Editing a Minibinder Against a Pseudomonas Immunity Protein

The target is immunity protein 22 of a Pseudomonas polymorphic toxin system, possibly a single domain of it: MGSNKIVSIWTANTNWEPSTLRDVMSPEHSDDGDFLGSEFSEAFSLGFIDDDTVEADKIEPTNSLIDAIDGCSYDFDIASDMKNKNTPLTEAPIDTIVAIYDYSFSGTPKTTKIRNNLFTYRGRFEYQ

The starting design is a 64-residue minibinder: VLERDGPNGSWRLVYPESLSFSERFDAFSLYREALKAAGPAGKNAAVRDRLLRAAIEEVERARQ

A model of the two together, with the target as the first chain:
Amino acid sequence: MGSNKIVSIWTANTNWEPSTLRDVMSPEHSDDGDFLGSEFSEAFSLGFIDDDTVEADKIEPTNSLIDAIDGCSYDFDIASDMKNKNTPLTEAPIDTIVAIYDYSFSGTPKTTKIRNNLFTYRGRFEYQ
Amino acid sequence: VLERDGPNGSWRLVYPESLSFSERFDAFSLYREALKAAGPAGKNAAVRDRLLRAAIEEVERARQ
């Protein structure tokens, strides 16, 4: 089997408007077009992220990661992997999903604050 | 639009190259709201494709 296709998933409970999340996720580039990062990528020390690989949105509050990824690319495949891994319900409700495709996050930091709200890394999933 | 990714792949969301990050974000959010409104029908790939295309058109229209 060649390299597996993966997605890294984060969540939060922010009570933000969608436009606030958009601003947090929005990349900045230098005058020469070099990636400077986003608030999100800096908070988790992600380095370079291809903008085309990011899907993020405010969601109806839920404790289920499967519910949170509904509508994302490959959502049925991601949900299947979450079930195969017995992915637990979250302890507190989440209202924000962030998915970055074909990027394997180190897992550190697992939780960080962005604009005084906690974002939590939930795992890496295969969508083949 | 929904595109099949590879011979055994499932579907992924694809946006026009002309959309900025902010426009793709807004289109995705509109699409997901429409999916919720569609209820069980939103599990259907053809319905999802139609809803994504509509969200993209709305964002493109707002640009003008």

The site includes an acidic stretch of the target, from D51 to D57, flanked by a patch around L21, R22 and M25 and a segment running from D70 to D77. The binder lays its first helix across this surface, pairs its second strand with the backbone of target S73 and Y74, and reaches target D70 and D75 from its second helix.

All structures and outcomes described here come from computational prediction, and none has been measured. Each trial edits the best design so far, called the parent sequence, and is compared with it.

Trial 1 is S29R/K43D. Binder S29, in the first helix, hydrogen-bonds to target D57, while K43, in a loop, only grazes target F76. Predicted binding is essentially unchanged, and the parent sequence stays. R29 forms a salt bridge with D57 and reaches target P18, and D43 rests against F76. The new bridge may add little because binder R32 already pairs with D57.

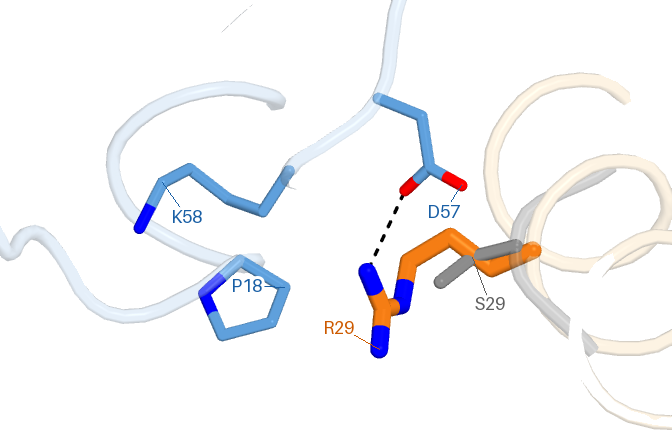
S29R near target P18, D57 and K58, with the old side chain in gray, the new one in orange and target residues in blue. These views use one predicted model apiece and draw its polar contacts as dashes; a bond that most other predictions lack is treated as absent in the text.

Trial 2 makes R24H/R48Y. R24, in the first helix, forms a salt bridge with target D52 and a hydrogen bond to the D51 backbone. R48, in the second helix, bridges target D70 and D75 and lies against F76. The pair is predicted to be harmless but brings no gain, so it is not kept. H24 still touches D52 and bonds to the target backbone at V54, while Y48 makes only glancing contact. These particular salt bridges appear dispensable in this setting.

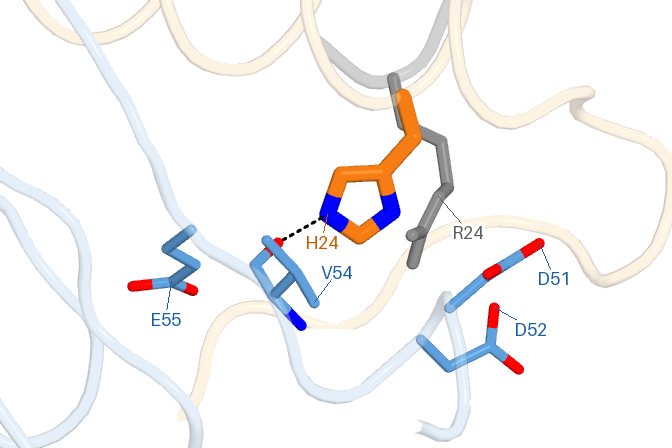
R24H beside target D51, D52, V54 and E55.

Trial 3 combines R32F/R48I. R32, in the first helix, pairs with target D57 and hydrogen-bonds to the backbone of K58 and D70, and R48 bridges target D70 and D75. The predicted effect is strongly negative, and the edits are discarded. The variant cannot be placed on the target reliably. Neither hydrophobic replacement can donate a side-chain hydrogen bond, and since R48Y was tolerated, R32 is the likelier source of the loss.

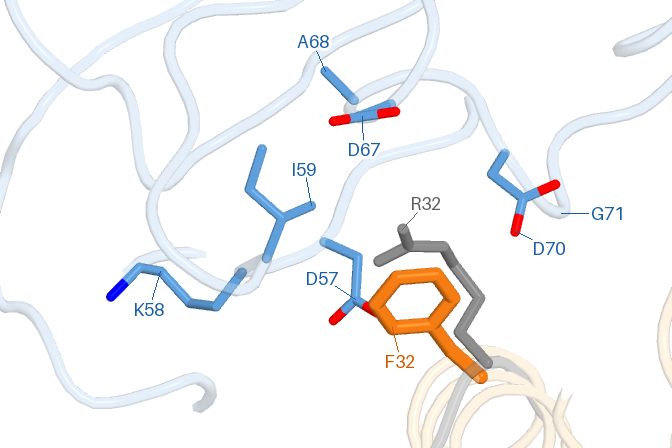
R32F, laid onto the earlier design's pose, near target D57, K58 and D70.

Trial 4 introduces S29K/R32L, changing both binder residues that bond to target D57. The calculation strongly disfavors this pair, and the parent sequence stands. Again, no dependable pose emerges. Position 29 accepted a long, positive side chain earlier, so suspicion falls on R32L, with the lysine apparently unable to stand in for the arginine.

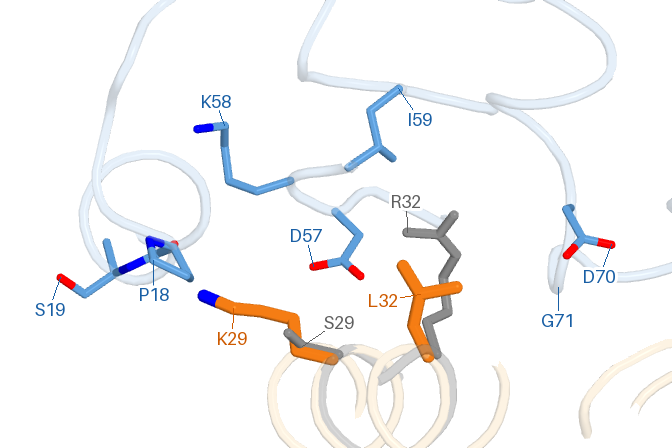
S29K and R32L, laid onto the earlier design's pose, near target P18, D57, K58 and D70.

Trial 5 tests S22A/E33R in the first helix. Binder S22 touches target R22, and E33 has no lasting contact. Predicted binding is improved, and this variant becomes the parent sequence. A22 keeps the contact, while R33 adds a salt bridge to target D57 and a hydrogen bond to the K58 backbone. Reversing a negative charge beside an acidic surface plausibly helps, and alanine suits a helix better than serine, but their shares cannot be separated.

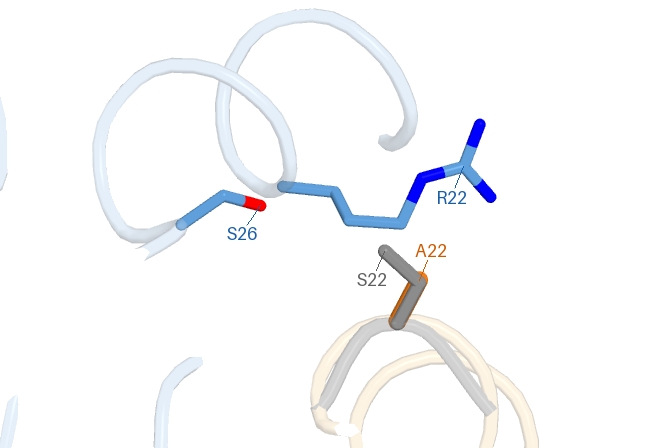
S22A beside target R22 and S26.

Trial 6 is W11F/D49E. W11, in the second strand, hydrogen-bonds backbone to backbone with target Y74. D49, in the second helix, has no regular partner on the target. The predicted effect is positive, and both edits are carried forward. F11 preserves the backbone bond, and E49 remains out of contact. In the nearby binder loop, D5 gains a backbone hydrogen bond with target Q128 and S10 settles against target D77, suggesting an indirect benefit through the loop's position.

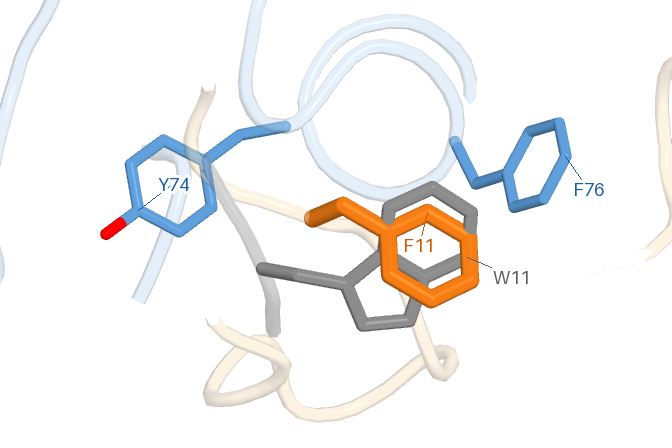
W11F near target Y74 and F76.

Trial 7 makes V1Q/L19F, in the first strand and a loop respectively. Neither old residue touches the target consistently. The pair is favored by the calculation and joins the parent sequence. The new side chains also stay off the target, although binder R24 gains a salt bridge with target D51 and binder R32 shows its bond to the target K58 backbone. Contacts at the edited positions do not explain the improvement.

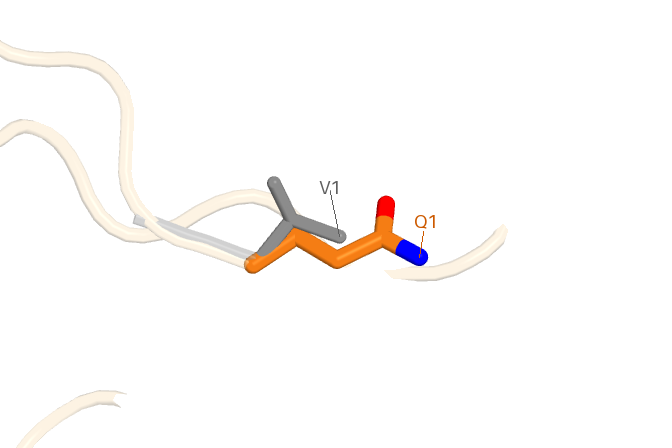
V1Q, with no target residue close enough to be drawn.

Trial 8 pairs F21H/R32K. F21, in the first helix, lies against target M25, S26, P27, D51 and V54, and R32 holds target D57 and the backbone of K58 and D70. Predicted binding is reduced, so neither edit is kept. H21 bonds to D51 and the target R22 backbone but loses V54. K32 keeps the bond to D70 but loses the salt bridge and the bond to K58. Lysine probably cannot serve as many partners at once as arginine's broad guanidinium group, though the more polar ring at 21 may also cost something.

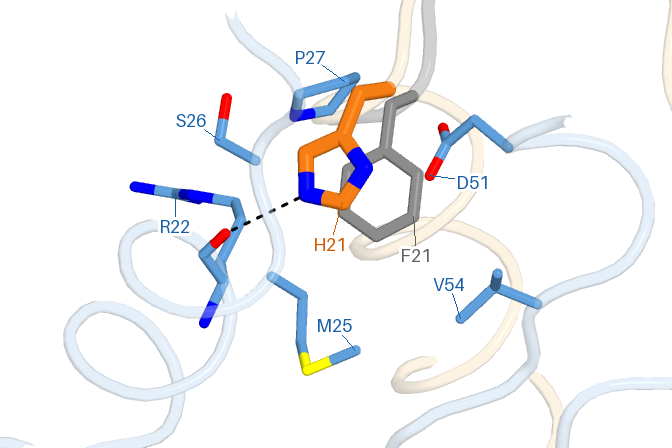
F21H among target R22, M25, S26, P27, D51 and V54.

Trial 9 introduces F11I/F25L. F11 makes the backbone bond with target Y74, and F25, in the first helix, sits against target L21, R22 and A56. These edits are predicted to be harmful and are dropped. I11 keeps the backbone bond, but L25 no longer reaches L21, and binder R24 loses its bridge to target D51. Leucine may fill this partly hydrophobic patch less well than a flat ring.

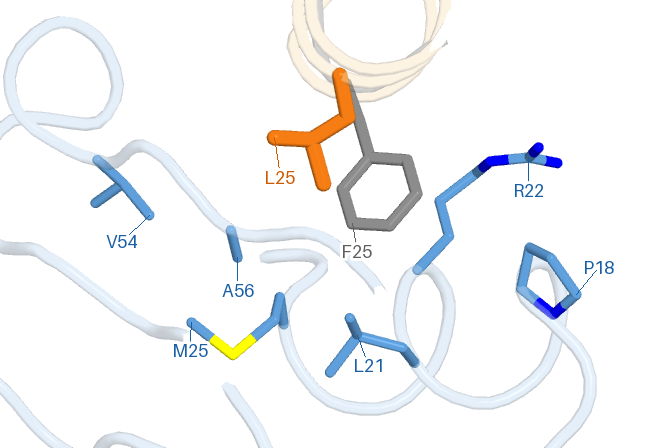
F25L near target L21, R22 and A56.

Trial 10 is F21L/F28L. F21 covers the target patch around M25 and P27, while F28, further along the helix, spans target E55, A56, D57, G71 and C72. The predicted effect is sharply negative, leaving the parent sequence in place. L21 of the binder touches only target D51, and L28 only target E55. Binder F25 shifts from target L21 toward M25, V54 and E55, which suggests that the helix sits differently without the two rings.

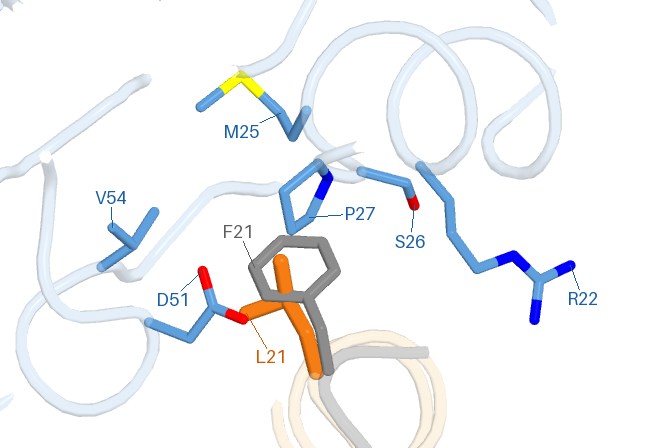
F21L near target M25, S26, P27, D51 and V54.

Trial 11 tests P7V/F25I. P7, in a binder loop, touches target D77 and Q128, and F25 rests on target L21, R22 and A56. The calculation disfavors the variant, and it is set aside. V7 makes a backbone hydrogen bond to D77, while I25 retains only R22. The shorter, branched side chain probably leaves the patch underfilled, though losing proline may also loosen the loop.

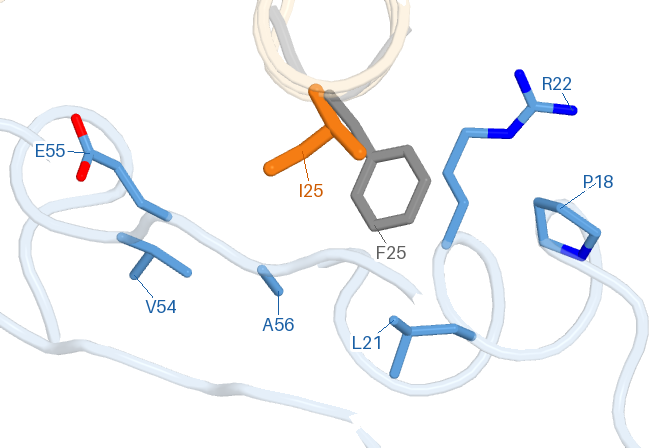
F25I near target L21, R22 and A56.

Trial 12 combines F21L/K36R. F21 lies over target M25 through P27, D51 and V54, whereas K36, in the first helix, has no persistent contact in this parent sequence. Predicted binding is greatly reduced, and the edits are not adopted. Binder L21 again keeps only D51, and R36 just brushes target D70. F21L has now accompanied large losses with different partner edits, which points to the missing ring as the cause.

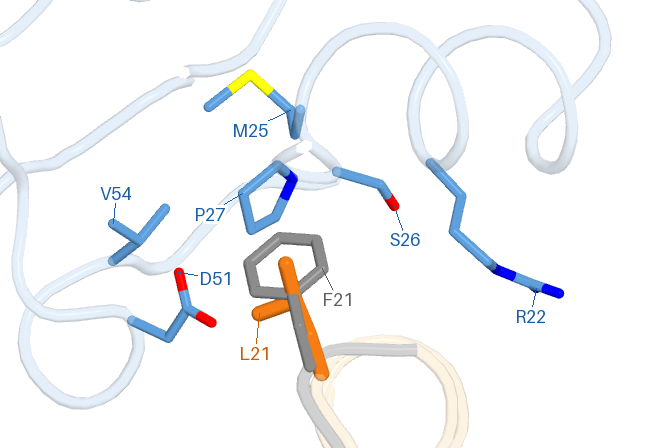
F21L beside target R22, M25, P27, D51 and V54.

Trial 13 makes F25D/R32K. F25 contacts target L21, R22 and A56, and R32 links target D57 with the backbone of K58 and D70. The pair is predicted to be very harmful, and the parent sequence is retained. D25 forms a salt bridge with R22 but gives up L21 and A56. K32 bridges D57 and touches target G71, without either backbone bond. Charge pairing alone seems a poor substitute for the lost packing and hydrogen bonds.

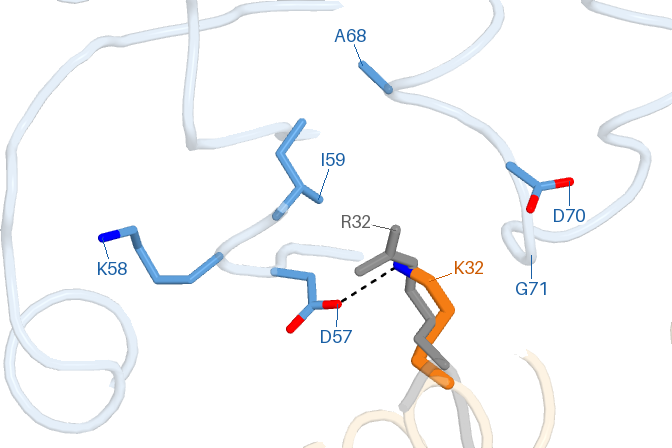
R32K near target D57, K58, D70 and G71.

Trial 14 is R24H/R48E. In this parent sequence, R24 bridges target D51 and D52, and R48 bridges target D70 and D75. The predicted effect is negative, so the edits are left behind. H24 has only a bond to the target V54 backbone, and E48 loses steady contact. R24H was tolerated alongside R48Y, so repulsion between glutamate and the target's aspartates is a reasonable inference, although R24 also has more to lose here.

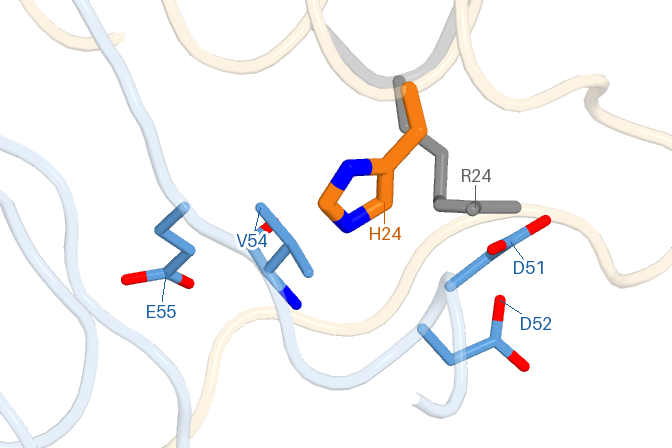
R24H near target D51, D52 and V54.

Trial 15 introduces D5A/F28R. D5, in a binder loop, hydrogen-bonds to target Y74 and Q128, and F28 spans target E55 through D57, G71 and C72. The variant is disfavored by the calculation and is not carried forward. A5 touches Y74 without the hydrogen bonds, and R28 contacts only E55. Like leucine, arginine seems unable to cover the ring's footprint, even with acidic neighbors, but the lost loop bonds could matter too.

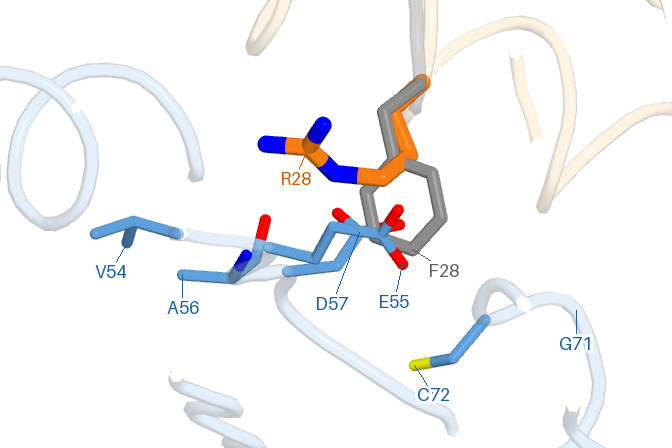
F28R near target E55, A56, D57, G71 and C72.

Trial 16 tests S10W/F25W. S10, in a loop, touches target Y74 and hydrogen-bonds to target D77 and the F76 backbone, while F25 lies on target L21, R22 and A56. Predicted binding is much reduced, and the parent sequence stays. W25 keeps those contacts and adds target M25, but W10 has no stable contact, and binder D5, P7 and N8 each lose an interaction. Disruption of the loop is the likelier explanation, though tryptophan may also be too large at 25.

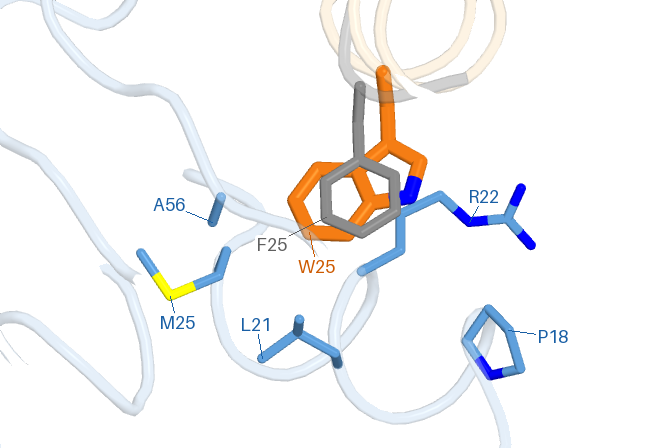
F25W among target P18, L21, R22, M25 and A56.

The best design comes from trial 7 and carries V1Q/W11F/L19F/S22A/E33R/D49E. Its modelled interface is confident, and its predicted binding is greatly improved over the start: QLERDGPNGSFRLVYPESFSFAERFDAFSLYRRALKAAGPAGKNAAVRERLLRAAIEEVERARQ

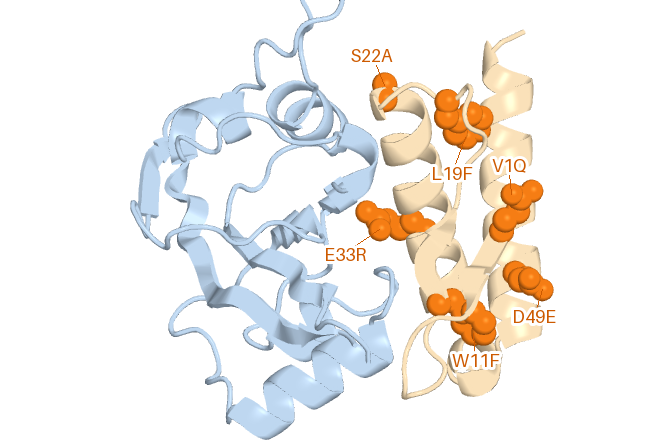
The final complex, with the target in pale blue, the binder in pale orange and side chains that differ from the start as orange spheres.

Against this target, the predictions favor a helix presenting phenylalanine at binder positions 21, 25 and 28, covering the target patches around M25 and P27, L21 and A56, and G71 and C72. They favor arginine at 32, where it can engage both target D57 and the adjacent backbone, with arginine at 33 as plausible support. The strand at binder 11 to 13 supplies backbone pairing with target S73 and Y74, and the preceding loop appears best served by small hydrogen-bonding side chains at 5 and 10. Binder positions 24, 29 and 48 allow some variation.

The calculations argue against smaller or charged replacements for the helix's three rings, lysine or hydrophobic residues at 32, bulk at 10 and a negative charge at 48. Because every trial changes a pair of residues, these preferences remain inferences, firmest at 21 and 32, where similar outcomes recur with different partner edits.